Antibody Fv design against a Braconidae IPT/TIG domain

The target was an IPT/TIG domain from a protein of the Braconidae, a family of parasitoid wasps. Its site combined strands and loops bearing aromatic side chains and exposed lysines.

Target sequence: MTACEIGIYPALPLQTPCIKAISPSEGWTSGGSTVIIIGEHFFDGLQVVFGSMLVWSELITDHAIKVQTPPRQAPGVVEVTLSYKSKQFCKGSPGRFVYVCK

Starting Fv: VH: QVQLVQSGAEVKKPGASVKVSCKASGYTSKSYETSWVRQAPGQGIEWMGWIFEPLRDNNYAQKVQGRVTMTTDRSTSTAYMDLRSLRSDDTAVYYCAREGLGFSRETGDYYDVIVWGQGTTVTVSS VL: DVVMTQSPLSLPVTLGQPASISCRSSQSLVQRFGLTYLNWFQQRPGQSPRRLIYKVSNRDSGVPDRFSGSGSGTDFTLKISRVEAEDVGFYYCMQDGYDSYTFGGGTKVEIK

Folding the sequences together gives this model.
């Protein structure tokens, strides 16, 4: 259980990474689409998670990360979150990405 | 080709402080974690703490909590470990290690990249 | 803190024969996304530690293929398929999946 799930939060550091926008915000279930994650306090090695899958990511700036979307077996909405090793960053709202079938 | 070069051996008296440096050369990543470990003569490896530069976050082992401060200087690519109120059981070889995450497109998976310093002998004796 | 327990503490081996070292954690090392942050280190006499294996079974760069790691959950194993003279030294498991990192007590490998 993460600190975000227990209802009592420690103070977050001011430099905690967070997502502000994702573009594009939908794509095919076959994956492989390029998506830009826009936010704050990004750093090298910051991991991006689509639903339950870590994805390849490239730091462009401390405000932008480029990813390739993973494939998914079914259409639907997944949350897009940030992590580093075992830490999950819960600042702000998670991103949302919509998988559609062709 | 990253190398970590640590400062030289030190002899200290109980109650003093020691500050060990760990300088990276050839390093290109801006994000890294530096861990410090120590090894007393004839003993196993003991983790002392880490410092994660991007968040300016750290965690220290309970045994040294309150006596240790770990810092970084980005301009010189150097990490420091300052251990205060030295006791004879602080006699050890102190190692720094720097690690980060890499991504392999071939395997689609993350992997740890780690480099170690050569060690710094600190002797605490009357 | 997660306690890491190694066995055996001393492992005399015959050159060319296999060797096996066990490591057990006091709690599961499985983290989010199914990742398990269990490492194996080698320390030859008078040298800095050297990582052999990360994330249970991945060999680090330059590590001979006679070294392999396996396991899951709380039970892990380092194997050397054919021990060579240069394998003498200490071996440590280590977890870095939790905020406080912990090492096992070590296993001394020596030629009998």
């Amino acid at each position: 259980m993460t600190a975000c799930e227990i209802g009592i939060y420690p103070a977050l550091p001011l430099q905690t990474p967070c997502i502000k926008a994702i573009s594009p915000s939908e794509g095919w279930t076959s994956g492989g689409s390029t998506v830009i994650i826009i936010g704050e306090h990004f750093f090298d090695g910051l991991q991006v998670v689509f639903g339950s899958m870590l994805v390849w990511s490239e730091l462009i700036t401390d405000h932008a990360i480029k990813v390739q979307t993973p494939p998914r077996q079914a259409p639907g909405v997944v949350e897009v979150t940030l992590s580093y090793k075992s830490k999950q960053f819960c600042k702000g709202s998670p991103g949302r990405f919509v998988y559609v079938c062709k | 080709q990253v190398q970590l070069v640590q400062s030289g051996a030190e002899v200290k008296k109980p109650g003093a402080s020691v500050k060990v440096s760990c300088k990276a050369s050839g390093y290109t990543s801006k994000s890294y974690e530096t861990s410090w470990v120590r090894q007393a003569p004839g003993q196993g490896i003991e983790w002392m703490g880490w410092i994660f530069e991007p968040l300016r976050d750290n965690n220290y082992a309970q045994k040294v909590q309150g006596r240790v401060t770990m810092t970084t200087d980005r301009s010189t690519s150097t990490a420091y470990m300052d251990l205060r109120s030295l006791r004879s059981d602080d006699t050890a070889v102190y190692y720094c290690a720097r690690e980060g995450l890499g991504f392999s497109r071939e395997t689609g998976d993350y992997y740890d990249v780690i480099v170690w310093g050569q060690g710094t002998t600190v002797t605490v004796s009357s | 803190d997660v306690v890491m327990t190694q066995s055996p503490l001393s492992l005399p081996v015959t050159l060319g024969q296999p060797a096996s070292i066990s490591c057990r954690s006091s709690q599961s090392l499985v983290q989010r996304f199914g990742l398990t942050y269990l490492n194996w280190f080698q320390q030859r006499p008078g040298q800095s530690p050297r990582r052999l294996i990360y994330k249970v079974s991945n060999r680090d760069s330059g590590v001979p293929d006679r070294f392999s790691g396996s396991g899951s959950g709380t039970d892990f194993t380092l194997k050397i398929s054919r021990v060579e003279a240069e394998d003498v030294g200490f071996y440590y498991c280590m977890q870095d999946g939790y905020d406080s990192y912990t090492f096992g007590g070590g296993t001394k490998v020596e030629i009998k």

Structures and outcomes alike were computed, and none was confirmed by experiment. Numbering is sequential along each chain, with antibody residues marked VH or VL and all others belonging to the target.

In the starting design, VH E33, VH E99 and VL D96 formed salt bridges with K85, and VH D57 paired with K87. CDR-H2 rested against F43, Y84 and F89, CDR-H3 against Q47, Y84, L54 and W56, and CDR-L1 against V49, S52, L54 and the loop around S86. Each mutant was built on and compared with the baseline, the best design up to that point.

VH L101N+Y110I, in CDR-H3, came out about level with the baseline in the prediction. VH N101 lay against G45 in place of the leucine's Q47 and Y84. VH I110 touched W56, giving up the tyrosine's packing on Q47 and L54 and its hydrogen bond to S57. A new hydrogen bond from the VH G108 backbone to W56 may have offset these losses. The baseline stayed.

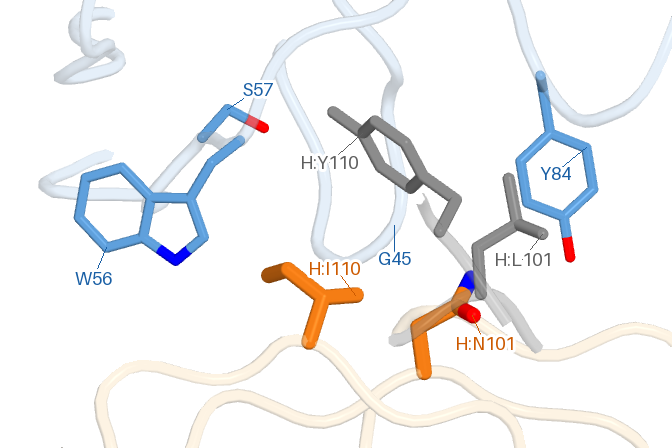
VH L101N+Y110I near G45, W56, S57 and Y84, with the old binder laid onto the new pose (old side chains gray, new ones orange, target blue). In every panel, a dashed line is a polar contact in that particular model; the text follows the consensus of the predictions, so the two can differ.

VL Y37D, in CDR-L1, was computed to be roughly neutral and was not kept. The tyrosine had packed against K85, whereas the aspartate hydrogen-bonded to S86. Despite its charge, it made no salt bridge to K85, and the one from VL D96 disappeared, as did the VL G97 backbone bond to S86. VH Y110 gained contact with W56.

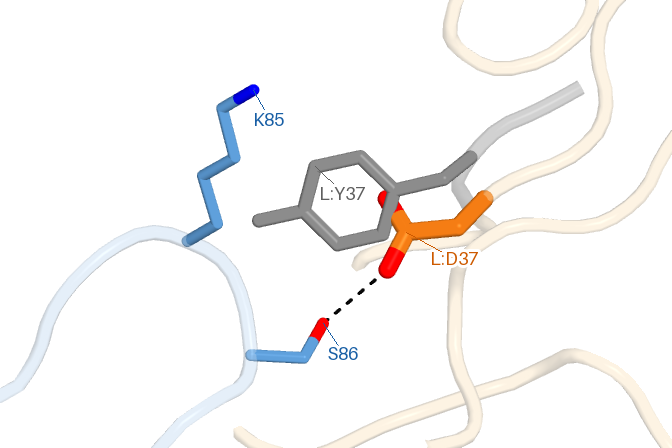
VL Y37D beside K85 and S86.

The prediction showed little change for VH L101G plus VL R32H, in CDR-H3 and CDR-L1. Glycine left Q47 and Y84 and only grazed D44 and G45, while histidine met S86 in place of the arginine's Q88. The pose shifted, parting VH S31 from D44 and bringing VH L55 against K87, which may have masked the individual effects. Neither substitution was retained.

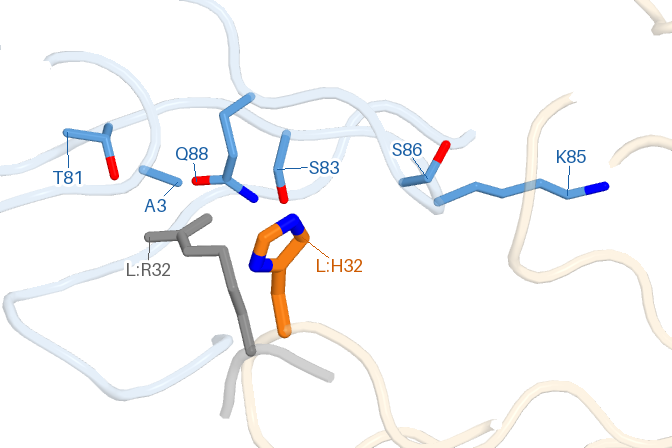
VL R32H near S83, K85, S86 and Q88.

VL R32L also left the prediction about where it was. Leucine preserved the packing on Q88 and added S86, suggesting that this CDR-L1 position did not need a positive charge. The baseline kept its arginine.

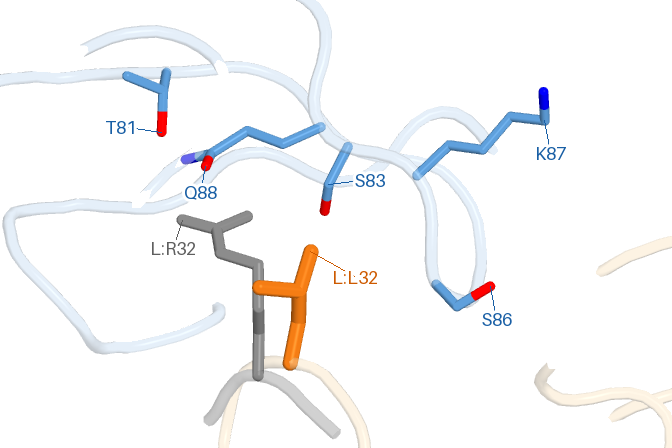
VL R32L near S83, S86, K87 and Q88.

VH P54A, in CDR-H2, was computed to be favorable and became the baseline. Alanine still packed on F43, and its backbone now hydrogen-bonded to Q15. Next door, VH L55 gained packing on P13 and backbone-to-backbone bonds with L14 and Q15. Proline lacks an amide hydrogen and restricts the backbone, so replacing it probably let the loop pair with this stretch of the target.

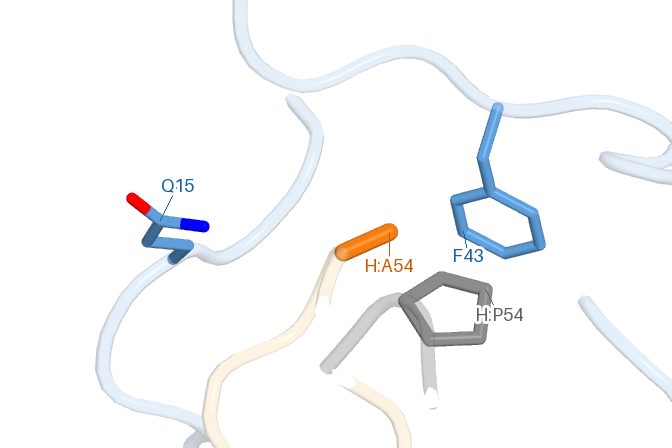
VH P54A beside Q15 and F43.

VH Y110A made no appreciable difference in the prediction and was set aside. In the new baseline this CDR-H3 tyrosine only brushed S57, and alanine had no stable contact, so there was apparently little to lose. Elsewhere, VH R56 gained a hydrogen bond to Q15.

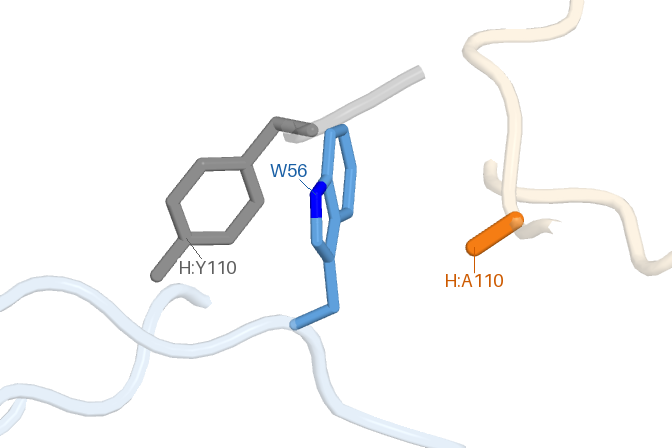
VH Y110A near W56, with the old binder laid onto the new pose.

VH F103S plus VL R32I came out ahead in the prediction, and both were carried forward. The CDR-H3 phenylalanine no longer had a stable partner, whereas serine packed on W56 and hydrogen-bonded to the S57 backbone. In CDR-L1, isoleucine gave up the arginine's hydrogen bond to Q88 but packed on both S86 and Q88. A small polar group may suit the exposed strand backbone, though the gain could not be assigned to either substitution alone.

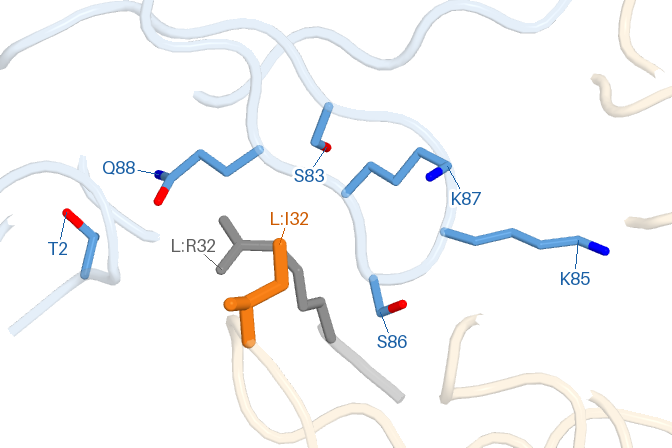
VL R32I near S83, S86, K87 and Q88.

VH L101S was computed to be unfavorable and was dropped. The CDR-H3 leucine had covered G45 and Y84, while serine hydrogen-bonded to D44 through its side chain and backbone. New hydrogen bonds also joined VH E99 to Y84 and VL Y37 to Q47. These apparently did not replace the nonpolar packing in this baseline, although the earlier paired mutants had tolerated asparagine and glycine here.

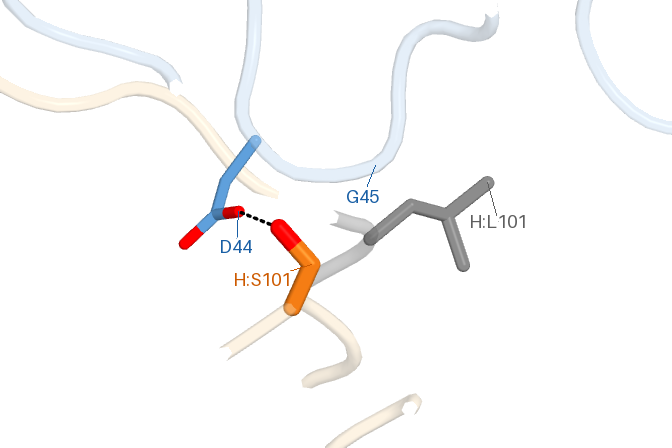
VH L101S beside D44 and G45, with the old binder laid onto the new pose.

VL Y37F came out behind in the prediction, so the tyrosine stayed. Without the hydroxyl, the ring still packed on K85 and also reached S86. The losses were in CDR-H2, where VH L55 let go of P13 and of the L14 and Q15 backbone. That may account for the result, but the local contacts did not explain the distant change.

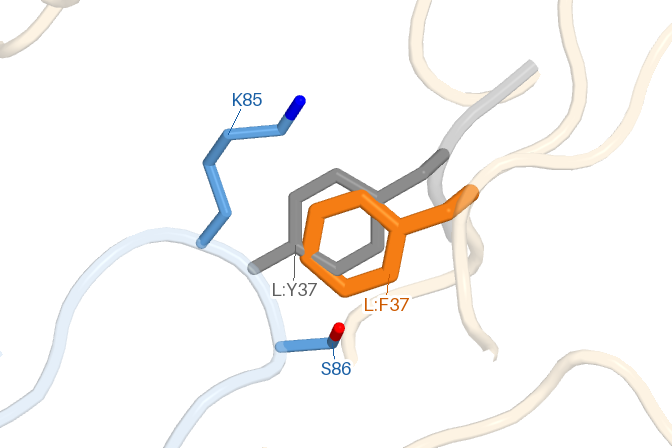
VL Y37F beside K85 and S86.

For VL I32N, the computed effect was unfavorable, and isoleucine remained. Asparagine kept contact with Q88 and hydrogen-bonded to it, but neither it nor the neighboring VL Q31 packed on S86. Covering S86 may have mattered more than bonding to Q88, although leucine had covered it earlier without a gain.

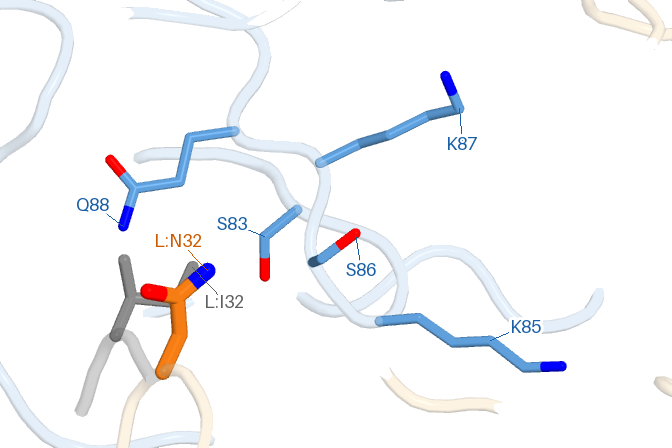
VL I32N near S86, K87 and Q88.

VH R56L+S104M fell behind the baseline in the prediction and was discarded. In CDR-H2, arginine had lain along L14 and Q15, and the shorter leucine reached only Q15. In CDR-H3, serine had skimmed W56, and methionine found no lasting partner. Both added hydrophobic surface without burying it further against the target, but their effects were not separated.

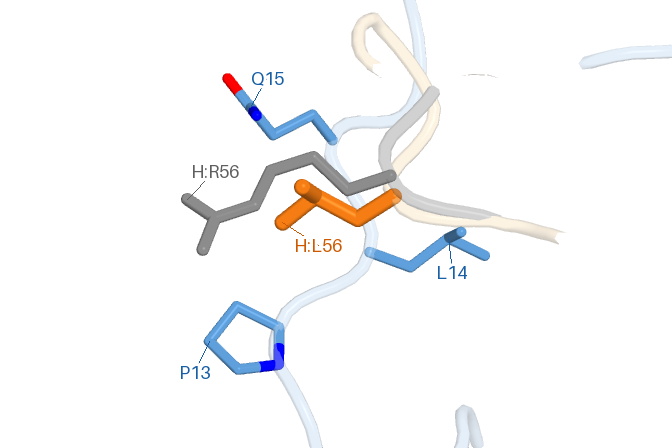
VH R56L near P13, L14 and Q15.

VL Y37D, tried again on the current baseline, was computed to be unfavorable and was not adopted. As before, it traded packing on K85 for a hydrogen bond to S86, and the VL G97 backbone lost its bond to S86. The contacts did not show why this trade had been neutral earlier, but its cost evidently depended on the rest of the design.

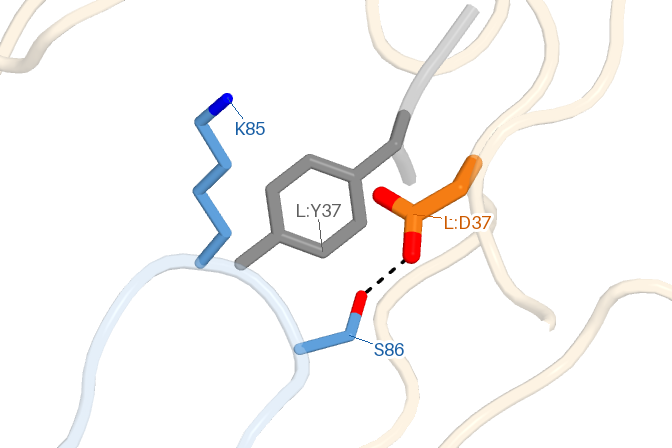
VL Y37D near K85 and S86.

VH L101E came out behind in the prediction, leaving the baseline unchanged. Glutamate gave up the leucine's packing on G45 and Y84 and sat close to the acidic D44. Charge repulsion probably added to the packing loss also seen with serine.

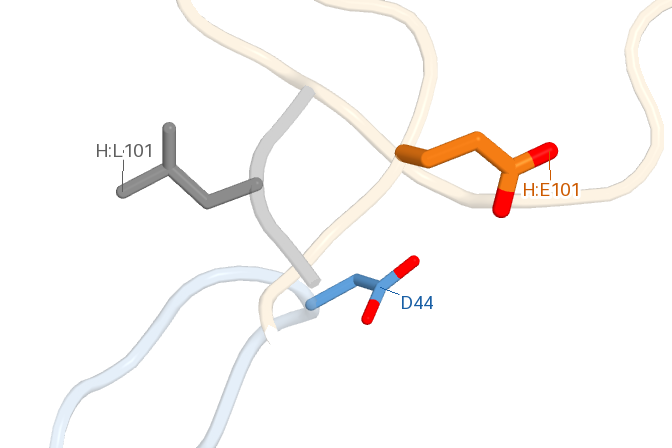
VH L101E beside D44, with the old binder laid onto the new pose.

The prediction put VH L55I+G108L behind the baseline, and neither was kept. In CDR-H2, isoleucine held P17 and F43 but lost the leucine's contacts with P13 and F89 and its backbone bonds to L14 and Q15. In CDR-H3, the new leucine packed on W56, which glycine had hardly reached, while VH L101 left G45. Branching close to the backbone may have disturbed the CDR-H2 pairing, though VH L55I was not tested alone.

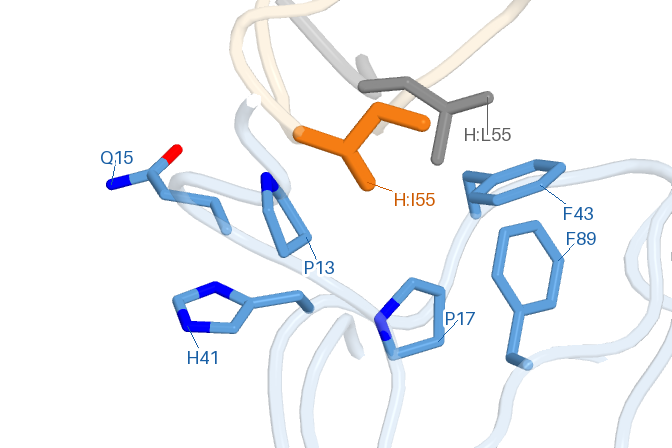
VH L55I among P13, Q15, P17, F43 and F89.

VH S104R plus VL Q31D was computed to be unfavorable and was not retained. The CDR-H3 arginine packed on W56 and S57, extending well beyond the serine's light touch on W56. The CDR-L1 aspartate only grazed K85 and S86, where glutamine had packed on S86. Contacts from VL I32 to S86, VH W50 to K87 and VH L101 to G45 also vanished, and together these losses may have outweighed the gain.

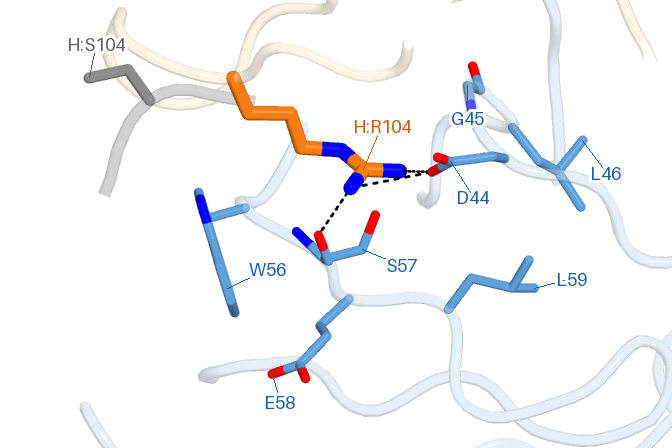
VH S104R near W56, S57 and E58, with the old binder laid onto the new pose.

VL F33L, in CDR-L1, came out ahead in the prediction and became the baseline. Phenylalanine had been packing on V49 and S52, and leucine kept both while adding L54. The smaller, more flexible side chain probably fitted this largely nonpolar patch better than a flat ring.

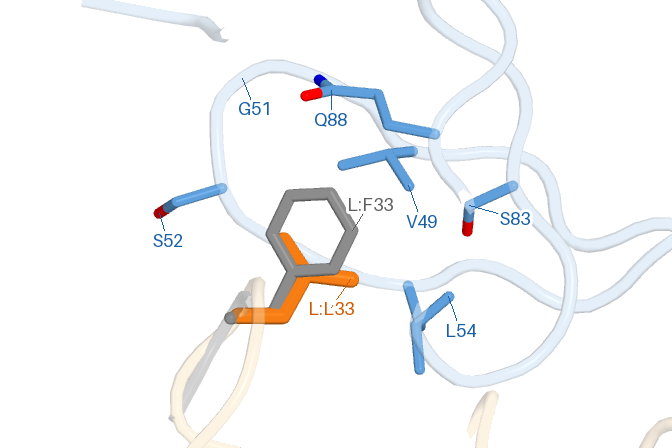
VL F33L among V49, S52 and L54.

The best design overall carried VH P54A+F103S and VL R32I+F33L. It came out far ahead of the starting design in the prediction, and its interface was modelled with moderate confidence.

Final Fv: VH: QVQLVQSGAEVKKPGASVKVSCKASGYTSKSYETSWVRQAPGQGIEWMGWIFEALRDNNYAQKVQGRVTMTTDRSTSTAYMDLRSLRSDDTAVYYCAREGLGSSRETGDYYDVIVWGQGTTVTVSS VL: DVVMTQSPLSLPVTLGQPASISCRSSQSLVQILGLTYLNWFQQRPGQSPRRLIYKVSNRDSGVPDRFSGSGSGTDFTLKISRVEAEDVGFYYCMQDGYDSYTFGGGTKVEIK

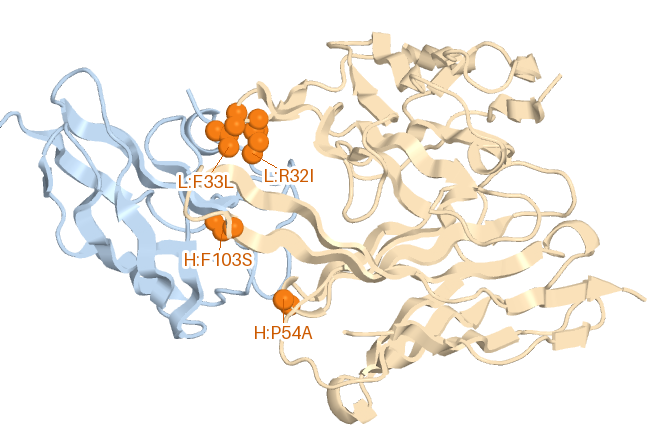
The final complex, with the target pale blue, the binder pale orange and side chains that differ from the start as orange spheres.

The predictions favored a CDR-H2 able to pair with the L14 and Q15 backbone, with alanine rather than proline at VH 54, leucine at VH 55 against P13, P17, F43 and F89, and arginine retained at VH 56. They favored leucine at VH 101 over G45 and Y84, leucine at VL 33 on V49, S52 and L54, and tyrosine at VL 37 against K85. Serine at VH 103 by W56 and S57 and isoleucine at VL 32 by S86 were favored as a pair. In the final model, acidic VH E33, VH E99 and VL D96 held K85, while VH D57 and VL D99 held K87, though none was varied. VH Y110 was well engaged there too, but had been replaceable earlier.

In the later baselines, the predictions disfavored an acid near D44, changes that broke the CDR-H2 backbone pairing, and short polar side chains that traded packing for a hydrogen bond at VH 101, VL 32 or VL 37.